A binder for this phosphoesterase has to recognize a site made mostly of strands, where backbone hydrogen-bonding groups lie among both nonpolar and charged side chains. The chemical problem is to cover the nonpolar surface without leaving buried polar groups unpaired.

Target sequence: MKKILLISDTHGYLDPRLMPHITWADEVWHAGDIGKESVLDAIEALKPVRAVWGNIDSGEMRRRLKEELRFDCEGMDVWMTHIGGYPGRYDRRIVERLKKDPPGMFICGHSHILKVIYDKNLQLLHVNPGAAGKHGIHHVITAIRMEIDQGKVKELSIVEWPRKNISGSDPSNEPTPRLSGSPEGQE

Starting antibody Fv: VH: EVQLVQSGAEVKKPGESLKISCKGSGYTLTVAFIGWVRQMPGKGLEWMGMIDLLEGETRYSPSFQGQVTISADKSITTAYLQWSSLKASDTAMYYCARFPILGIELDGAPWGQGTLVTVSS VL: DIVMTQTPLSSPVTLGQPASISCRSSQSLVDGDGENQLSWLQQRPGQPPRLLIYKASNRESGVPDRFSGSGAGTDFTLKISRVEAEDVGVYYCMQERHYPYTFGGGTKVEIK

The predicted pose of the binder on its target:
Amino acid sequence: MKKILLISDTHGYLDPRLMPHITWADEVWHAGDIGKESVLDAIEALKPVRAVWGNIDSGEMRRRLKEELRFDCEGMDVWMTHIGGYPGRYDRRIVERLKKDPPGMFICGHSHILKVIYDKNLQLLHVNPGAAGKHGIHHVITAIRMEIDQGKVKELSIVEWPRKNISGSDPSNEPTPRLSGSPEGQE
Amino acid sequence: EVQLVQSGAEVKKPGESLKISCKGSGYTLTVAFIGWVRQMPGKGLEWMGMIDLLEGETRYSPSFQGQVTISADKSITTAYLQWSSLKASDTAMYYCARFPILGIELDGAPWGQGTLVTVSS
Amino acid sequence: DIVMTQTPLSSPVTLGQPASISCRSSQSLVDGDGENQLSWLQQRPGQPPRLLIYKASNRESGVPDRFSGSGAGTDFTLKISRVEAEDVGVYYCMQERHYPYTFGGGTKVEIK
Repeated sequence: MKKILLISDTHGYLDPRLMPHITWADEVWHAGDIGKESVLDAIEALKPVRAVWGNIDSGEMRRRLKEELRFDCEGMDVWMTHIGGYPGRYDRRIVERLKKDPPGMFICGHSHILKVIYDKNLQLLHVNPGAAGKHGIHHVITAIRMEIDQGKVKELSIVEWPRKNISGSDPSNEPTPRLSGSPEGQE
Repeated sequence: EVQLVQSGAEVKKPGESLKISCKGSGYTLTVAFIGWVRQMPGKGLEWMGMIDLLEGETRYSPSFQGQVTISADKSITTAYLQWSSLKASDTAMYYCARFPILGIELDGAPWGQGTLVTVSS
Repeated sequence: DIVMTQTPLSSPVTLGQPASISCRSSQSLVDGDGENQLSWLQQRPGQPPRLLIYKASNRESGVPDRFSGSGAGTDFTLKISRVEAEDVGVYYCMQERHYPYTFGGGTKVEIK
């Protein structure tokens, strides 16, 4: 059994609130748009990392990483790439290969939208952890914790925090609550 | 380990509204359905319906469709069961439980402690 | 709706002796992966239901090994190899193969 922290779209910022979850994990998987090598280096100093590059990553990052990874984790066949679409709308680069040789799990980032969807036609679990960085239109930062054993996902949980409001000195820039609960209800 | 904690017992009159809750423990959202099960006094178990806490999709047993509303607030990991107008026949114990979503094989399906709802005039 | 039929309705048993509970579904509970979507629940007096067995034969964590599930398709069995006082309660089978989910009528296990 392996414990996995799955993150994406850090955009050069490693949120300190991820640290307990990095500590919990056996490995960290990063689905791209890392932003800075310092983010990847900081995670690698603590845990084994599997990462792909995303559309914002520089040439230095792209020489260090691959666009796609295909690997086994505790009997689960995993395929990770930053831009791959979702069930019913897979990316043109991927779709025919995916249909011909589907994995057990297909991981993407890019959209900043957290998704966990089972594709019945290909019999695979599609996972997007959402965005773990400051960049994006969503009011929350997300990551996924997974436990994988015997070719199966035994547990999958979402970790979620509000994005910090880093407005200037003007109090009128206070964020408008969009969620029914308080930020403390997520901790 | 995941625990489900339900709101306390309720005593109501016919025609009143009611909303009871089922809250998951911790600050993480486990990807699963939260379902509601009725047990009428001295009777067996009846599945009423369930909700996907992540996507908000609800599914109802045909026997309960239109009779109750199942909803959720994922920000506080809470599911709800709601009546707009209670009947005396709604007197029962109501349980919540975690149900698996396709593609995730749960090894642990907690049940809440139950919420006794008594509806009498 | 899938009808779940349990037998017996009541199973009085001497301490230390085995108990066997049958559950029959009106339709096959086998899914596209070949798994039987049948669970067994225990409800002790005054307590909520508790999962014992999932996918017909897998014991839930913390469930004693004297509980075992078997069967496939439409016919399933829960066995308690040596009944203990704490095993008193009502046992339900539940199917999760087809919508809506349905329960058997229950089997009361009690000490003679």

HC and LC mark the binder's heavy and light chains, numbered sequentially along each chain. Each variant is built on the best design so far, called the baseline, and compared with it. All structures and outcomes here are computed predictions, and none has been checked by experiment.

## Variant 1

Problem: Is HC T28->S worth pursuing for binding?

Solution: No, it is predicted to bind far worse. HC T28, in CDR-H1, rests against target S157 and V159. Serine lacks threonine's methyl group, so lost packing is plausible, but the variant has no reliable modelled placement to confirm this.

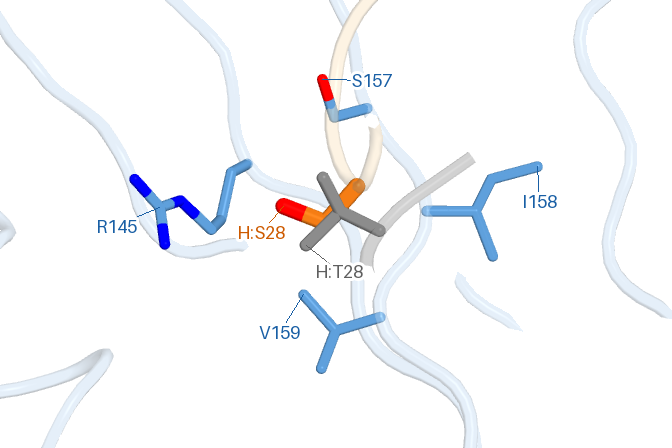
HC T28->S is overlaid on the baseline pose near target S157 and V159, with the old side chain gray, the new one orange and target residues blue. Only one of the repeated predictions is pictured each time, with dashes for its possible hydrogen bonds; the text follows the consensus of the predictions, so the two can differ.

## Variant 2

Problem: Relative to the baseline, would HC L54->W be expected to raise or lower binding?

Solution: Lower it sharply, the prediction says. HC L54, in CDR-H2, meets a nonpolar patch of target L114, V116 and I158. Tryptophan may be too bulky there, though the resulting complex is uncertain.

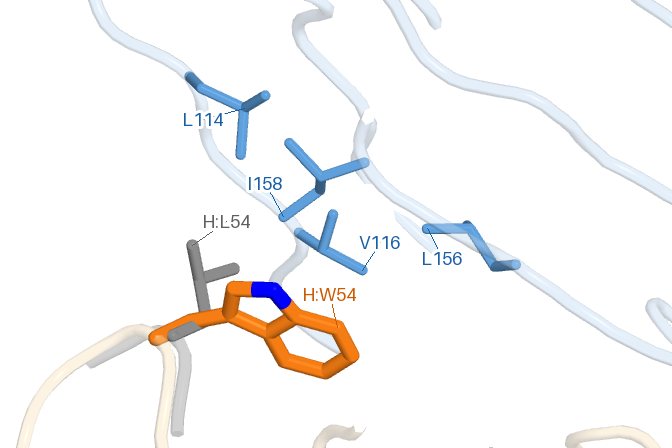
HC L54->W is overlaid on the baseline pose beside target L114, V116 and I158.

## Variant 3

Problem: If HC T30->S were made, would binding suffer?

Solution: Yes, predicted binding suffers badly. HC T30, in CDR-H1, hydrogen-bonds to target E155. Serine retains a hydroxyl yet yields no dependable complex, suggesting that threonine's branch helps position the group or shape the loop.

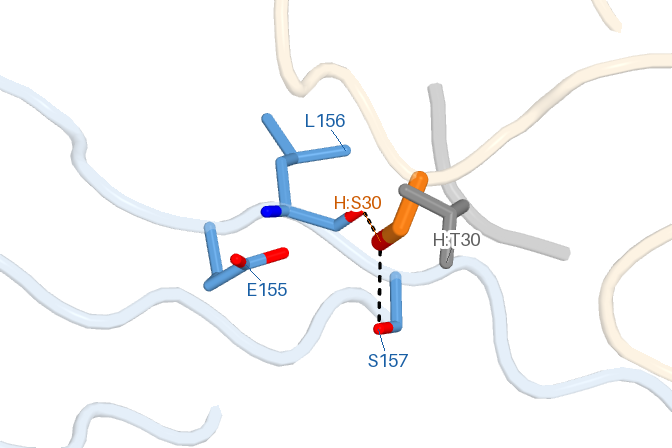
HC T30->S appears with target E155, L156 and S157.

## Variant 4

Problem: In which direction does HC R98->N/G103->S shift affinity?

Solution: Downward; predicted affinity drops steeply. In CDR-H3, HC R98 forms a salt bridge with target E155, while HC G103 grazes target Y118, L125 and V153. The variant cannot be placed with confidence, and either lost charge or added bulk could be responsible.

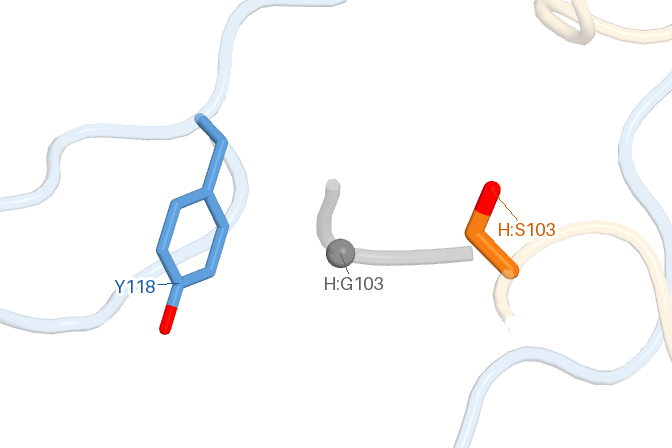
HC G103->S is overlaid on the baseline pose beside target Y118.

## Variant 5

Problem: Is HC L102->P worth pursuing for binding?

Solution: Yes, it is predicted to bind far better and becomes the baseline. Leucine at this CDR-H3 position contacts target Y118 and K120, whereas proline keeps only Y118. The binder shifts: HC E55 gains a hydrogen bond to the target V116 backbone, HC I104 reaches target L125, and HC E105 lies against target K154. The salt bridge from HC R98 to target E155 is lost. Proline restricts the backbone and may hold the loop in a shape that serves its neighbours.

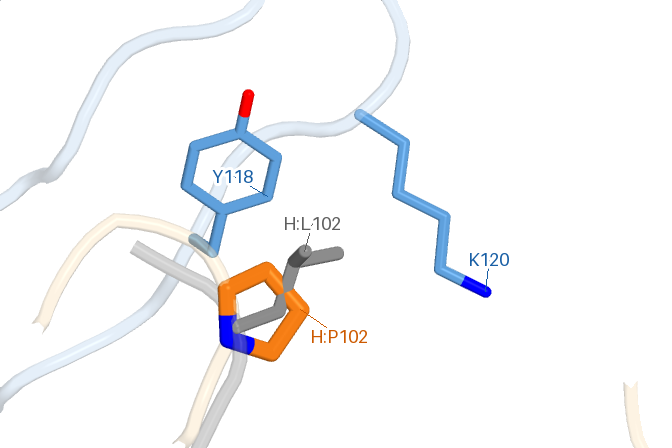
HC L102->P appears with target Y118 and K120.

## Variant 6

Problem: Would HC L29->I be expected to raise or lower binding relative to the baseline?

Solution: Lower it, according to the model. This CDR-H1 residue keeps its backbone hydrogen bond with target I158 but stops packing against target I158 and L179. The binder moves, and HC E55 loses its bond to target V116. Branching closer to the backbone may fit less well here.

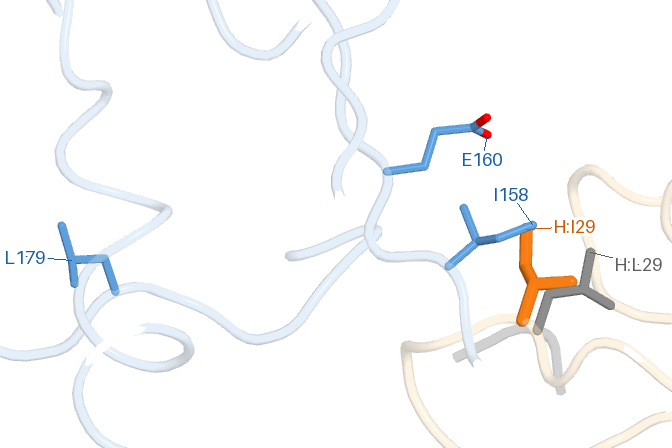
HC L29->I appears with target I158, E160 and L179.

## Variant 7

Problem: If HC E105->T were made, would binding suffer?

Solution: No, it is predicted to hold about steady, and the baseline stays. The pose shifts, and this CDR-H3 position gives up packing and salt bridges with target K152 and K154. Its backbone hydrogen bond with target V153 survives and may matter more than the charge.

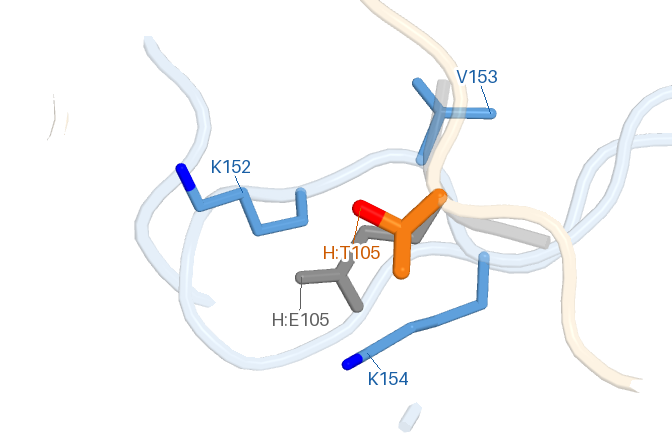
HC E105->T appears with target K152, V153 and K154.

## Variant 8

Problem: Which way does HC P102->M shift affinity?

Solution: Downward; predicted affinity drops. Methionine keeps the contact with target Y118 and, like the earlier leucine, reaches K120. In the shifted pose, hydrogen bonds join HC D107 to target K154 and LC D33 to target Q123. However, HC E55 loses its bond to target V116, and HC I104 leaves target L125. This again suggests that loop shape outweighs side-chain reach.

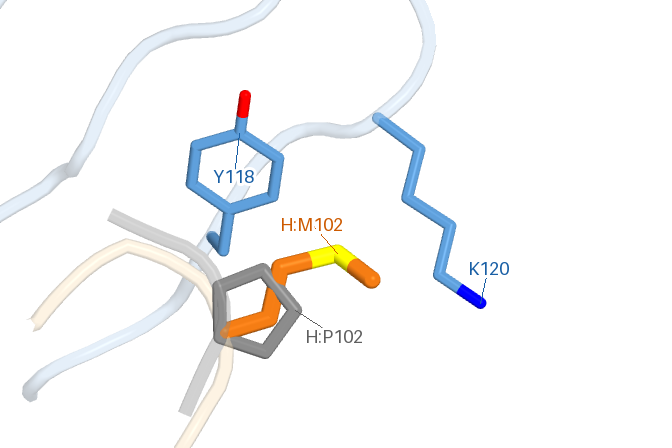
HC P102->M appears with target Y118 and K120.

## Variant 9

Problem: Is HC I104->L worth pursuing for binding?

Solution: No, it is predicted to bind far worse. HC I104, in CDR-H3, nestles against target L125, V153 and L156. Leucine is similarly large and nonpolar but gives no trustworthy placement, so this patch probably selects for shape.

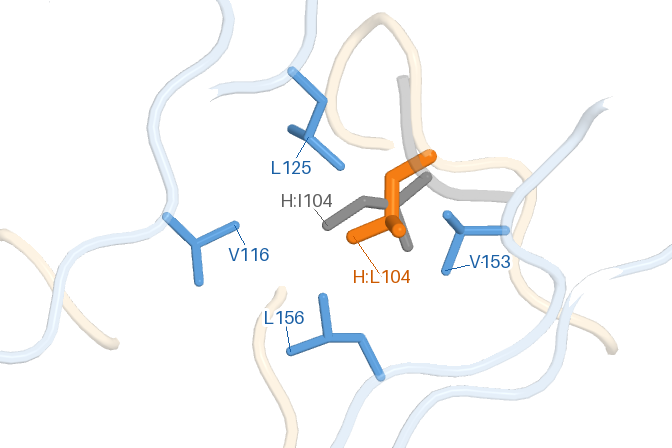
HC I104->L appears with target L125, V153 and L156.

## Variant 10

Problem: Against the baseline, would HC G103->R be expected to raise or lower binding?

Solution: Lower it greatly, by prediction. Glycine sits lightly against target Y118, L125 and V153. Arginine, in a different binding pose, contacts target L114, pairs backbones with V116 and forms a salt bridge with E160. These contacts apparently cannot make up for leaving the baseline arrangement.

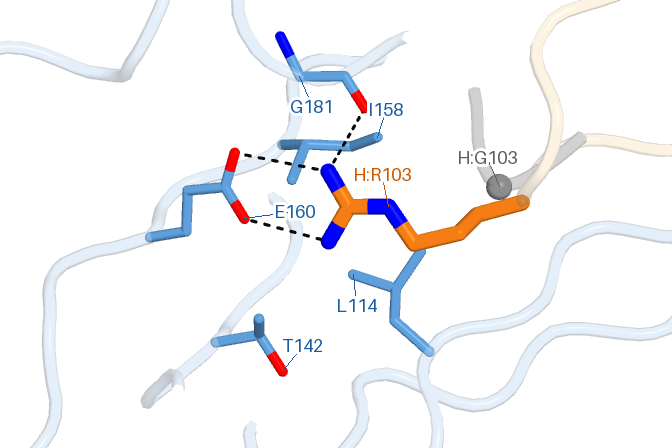
HC G103->R appears near target L114 and E160, with the old binder overlaid on the new pose.

## Variant 11

Problem: If HC D107->K were made, would binding suffer?

Solution: No, predicted binding improves, and the change joins the baseline. Aspartate at this CDR-H3 position only brushes target K154 and E155, while lysine forms a salt bridge with target E147. A long, positive side chain seems to suit the acidic pair E147 and E155.

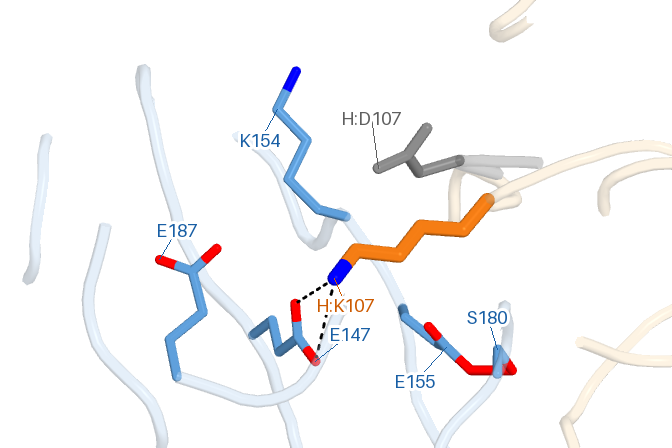
HC D107->K appears with target E147, K154 and E155.

## Variant 12

Problem: In which direction does HC R59->D shift affinity?

Solution: Neither; predicted affinity is about unchanged, so the change is not kept. HC R59, in CDR-H2, lies near the similarly charged target K120, while aspartate makes no lasting contact. LC D33 gains a salt bridge with target K152, and LC K55 no longer sits near that lysine. The contacts do not explain why tidier charges bring no gain.

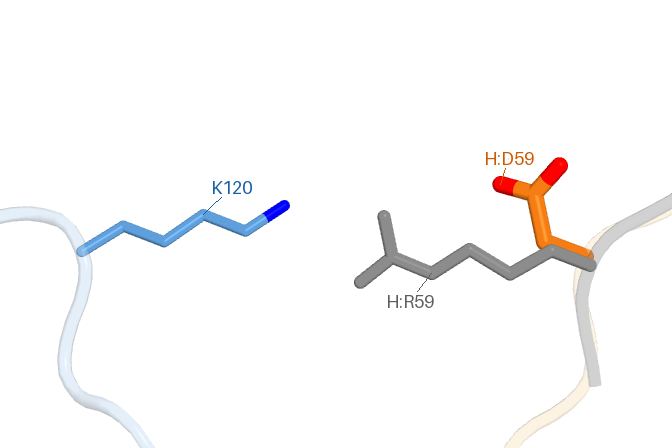
HC R59->D appears with target K120.

## Variant 13

Problem: Is HC L29->F worth pursuing for binding?

Solution: Not for binding, which is predicted to be about the same; leucine stays. Phenylalanine preserves both the packing and the backbone bond with target I158. The pose shifts, and LC D33 gains a salt bridge with target K152. The position seems to tolerate a ring without rewarding it.

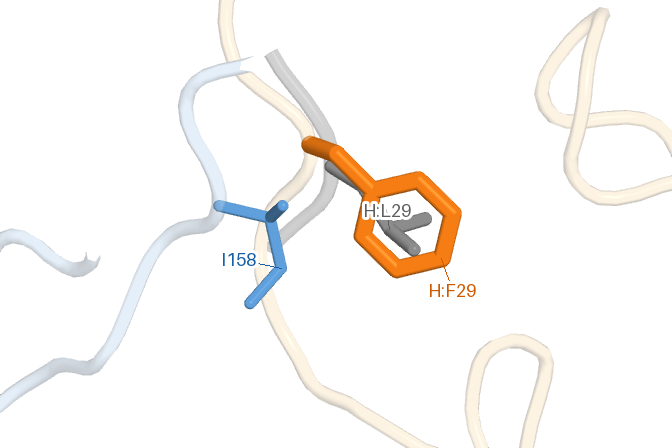
HC L29->F appears with target I158.

## Variant 14

Problem: Relative to the baseline, would HC L29->I/G103->R be expected to raise or lower binding?

Solution: Lower it, the model predicts. HC I29 keeps its backbone bond with target I158 but packs against target P177 and R178 instead. HC R103 presses on target Y118 and L125, which glycine only skims, and hydrogen-bonds to the target Q123 backbone. Each change is unfavorable alone on an earlier baseline, so either may contribute.

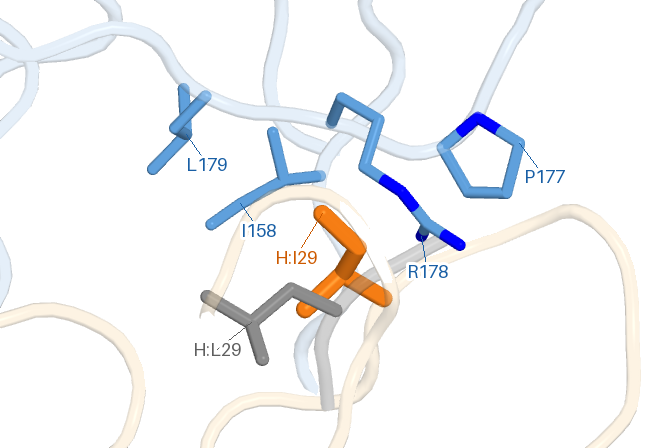
HC L29->I appears with target I158, P177 and R178.

## Variant 15

Problem: If HC P102->I/G103->F were made, would binding suffer?

Solution: Yes, predicted binding suffers severely. The compact proline and glycine lie beside target Y118, and their replacements give no credible complex. Altered loop shape or crowding could explain this, but the two changes cannot be separated.

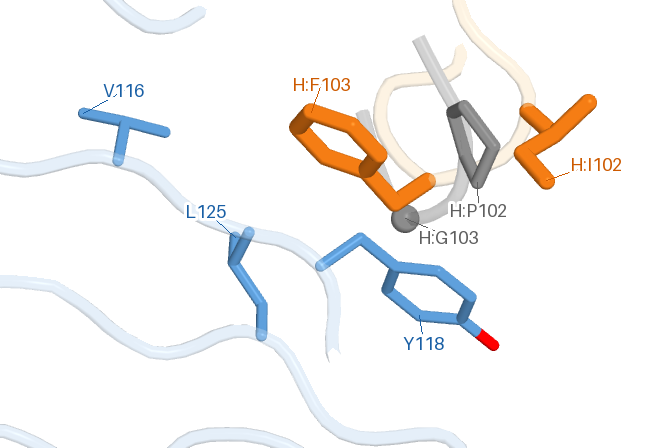
HC P102->I/G103->F appears with target V116, Y118 and L125.

## Variant 16

Problem: Which way does HC V31->H shift affinity?

Solution: Downward; predicted affinity falls sharply. HC V31, in CDR-H1, fits against target V116, L156 and I158. With histidine, the pose shifts and the backbone bond to target L156 remains, but packing is confined to V116. The larger, polar ring probably suits this nonpolar patch poorly.

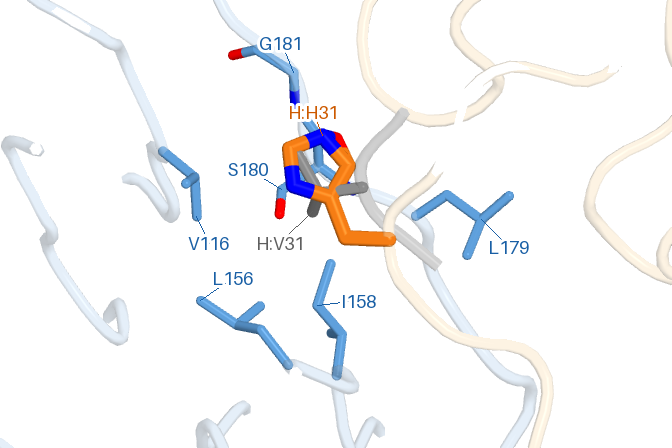
HC V31->H appears with target V116, L156 and I158.

## Variant 17

Problem: Is HC A109->R/LC G32->S worth pursuing for binding?

Solution: Yes, it is predicted to bind better, and both changes are kept. In CDR-L1, LC S32 hydrogen-bonds to target Q123, where glycine makes no stable contact. HC position 109, in CDR-H3, has no persistent target contact before or after. The new bond may help, but neither change is tested alone.

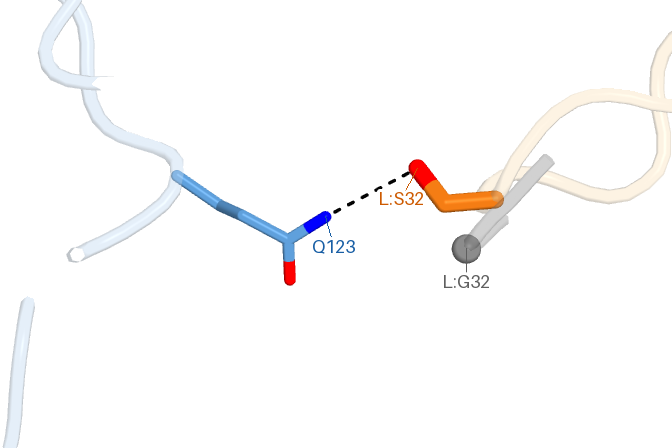
LC G32->S appears with target Q123.

## What the target asks of a binder

The best design overall is variant 17, which carries HC L102->P/D107->K/A109->R and LC G32->S and is predicted to bind far better than the start.

Final sequence: VH: EVQLVQSGAEVKKPGESLKISCKGSGYTLTVAFIGWVRQMPGKGLEWMGMIDLLEGETRYSPSFQGQVTISADKSITTAYLQWSSLKASDTAMYYCARFPIPGIELKGRPWGQGTLVTVSS VL: DIVMTQTPLSSPVTLGQPASISCRSSQSLVDSDGENQLSWLQQRPGQPPRLLIYKASNRESGVPDRFSGSGAGTDFTLKISRVEAEDVGVYYCMQERHYPYTFGGGTKVEIK

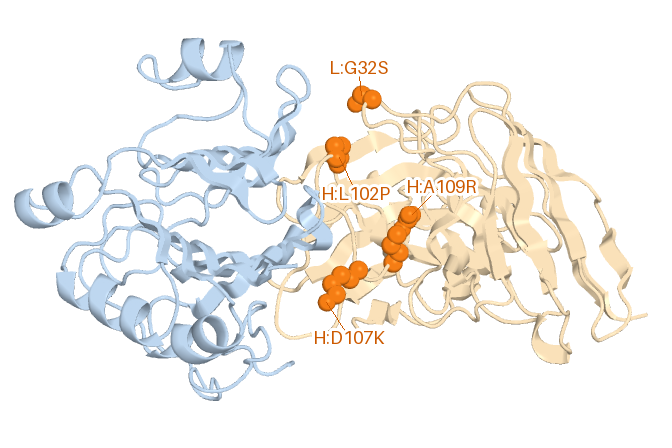
The final complex shows the target in pale blue and the binder in pale orange, with side chains that differ from the start as orange spheres.

The predictions favor backbone pairing with the target's strands: HC L29, V31, E105 and L106 bond to target I158, L156, V153 and K154, respectively. Around those bonds they favor closely fitted nonpolar side chains, with HC V31 and L54 on target V116 and I158, and HC I104 on target L125 and L156. HC position 29 accepts leucine or phenylalanine, positions 28 and 30 prefer threonine to serine, and proline followed by glycine works best at HC 102 and 103, beside target Y118.

Among polar groups, the predictions favor lysine at HC 107 facing target E147, and possibly a hydroxyl at LC 32 near target Q123. Charge at HC 59 and 105 appears to matter little. The changes to avoid are bulky replacements at HC 31, 54 and 103, loss of the proline at HC 102, and seemingly mild swaps between leucine and isoleucine at HC 29 and 104.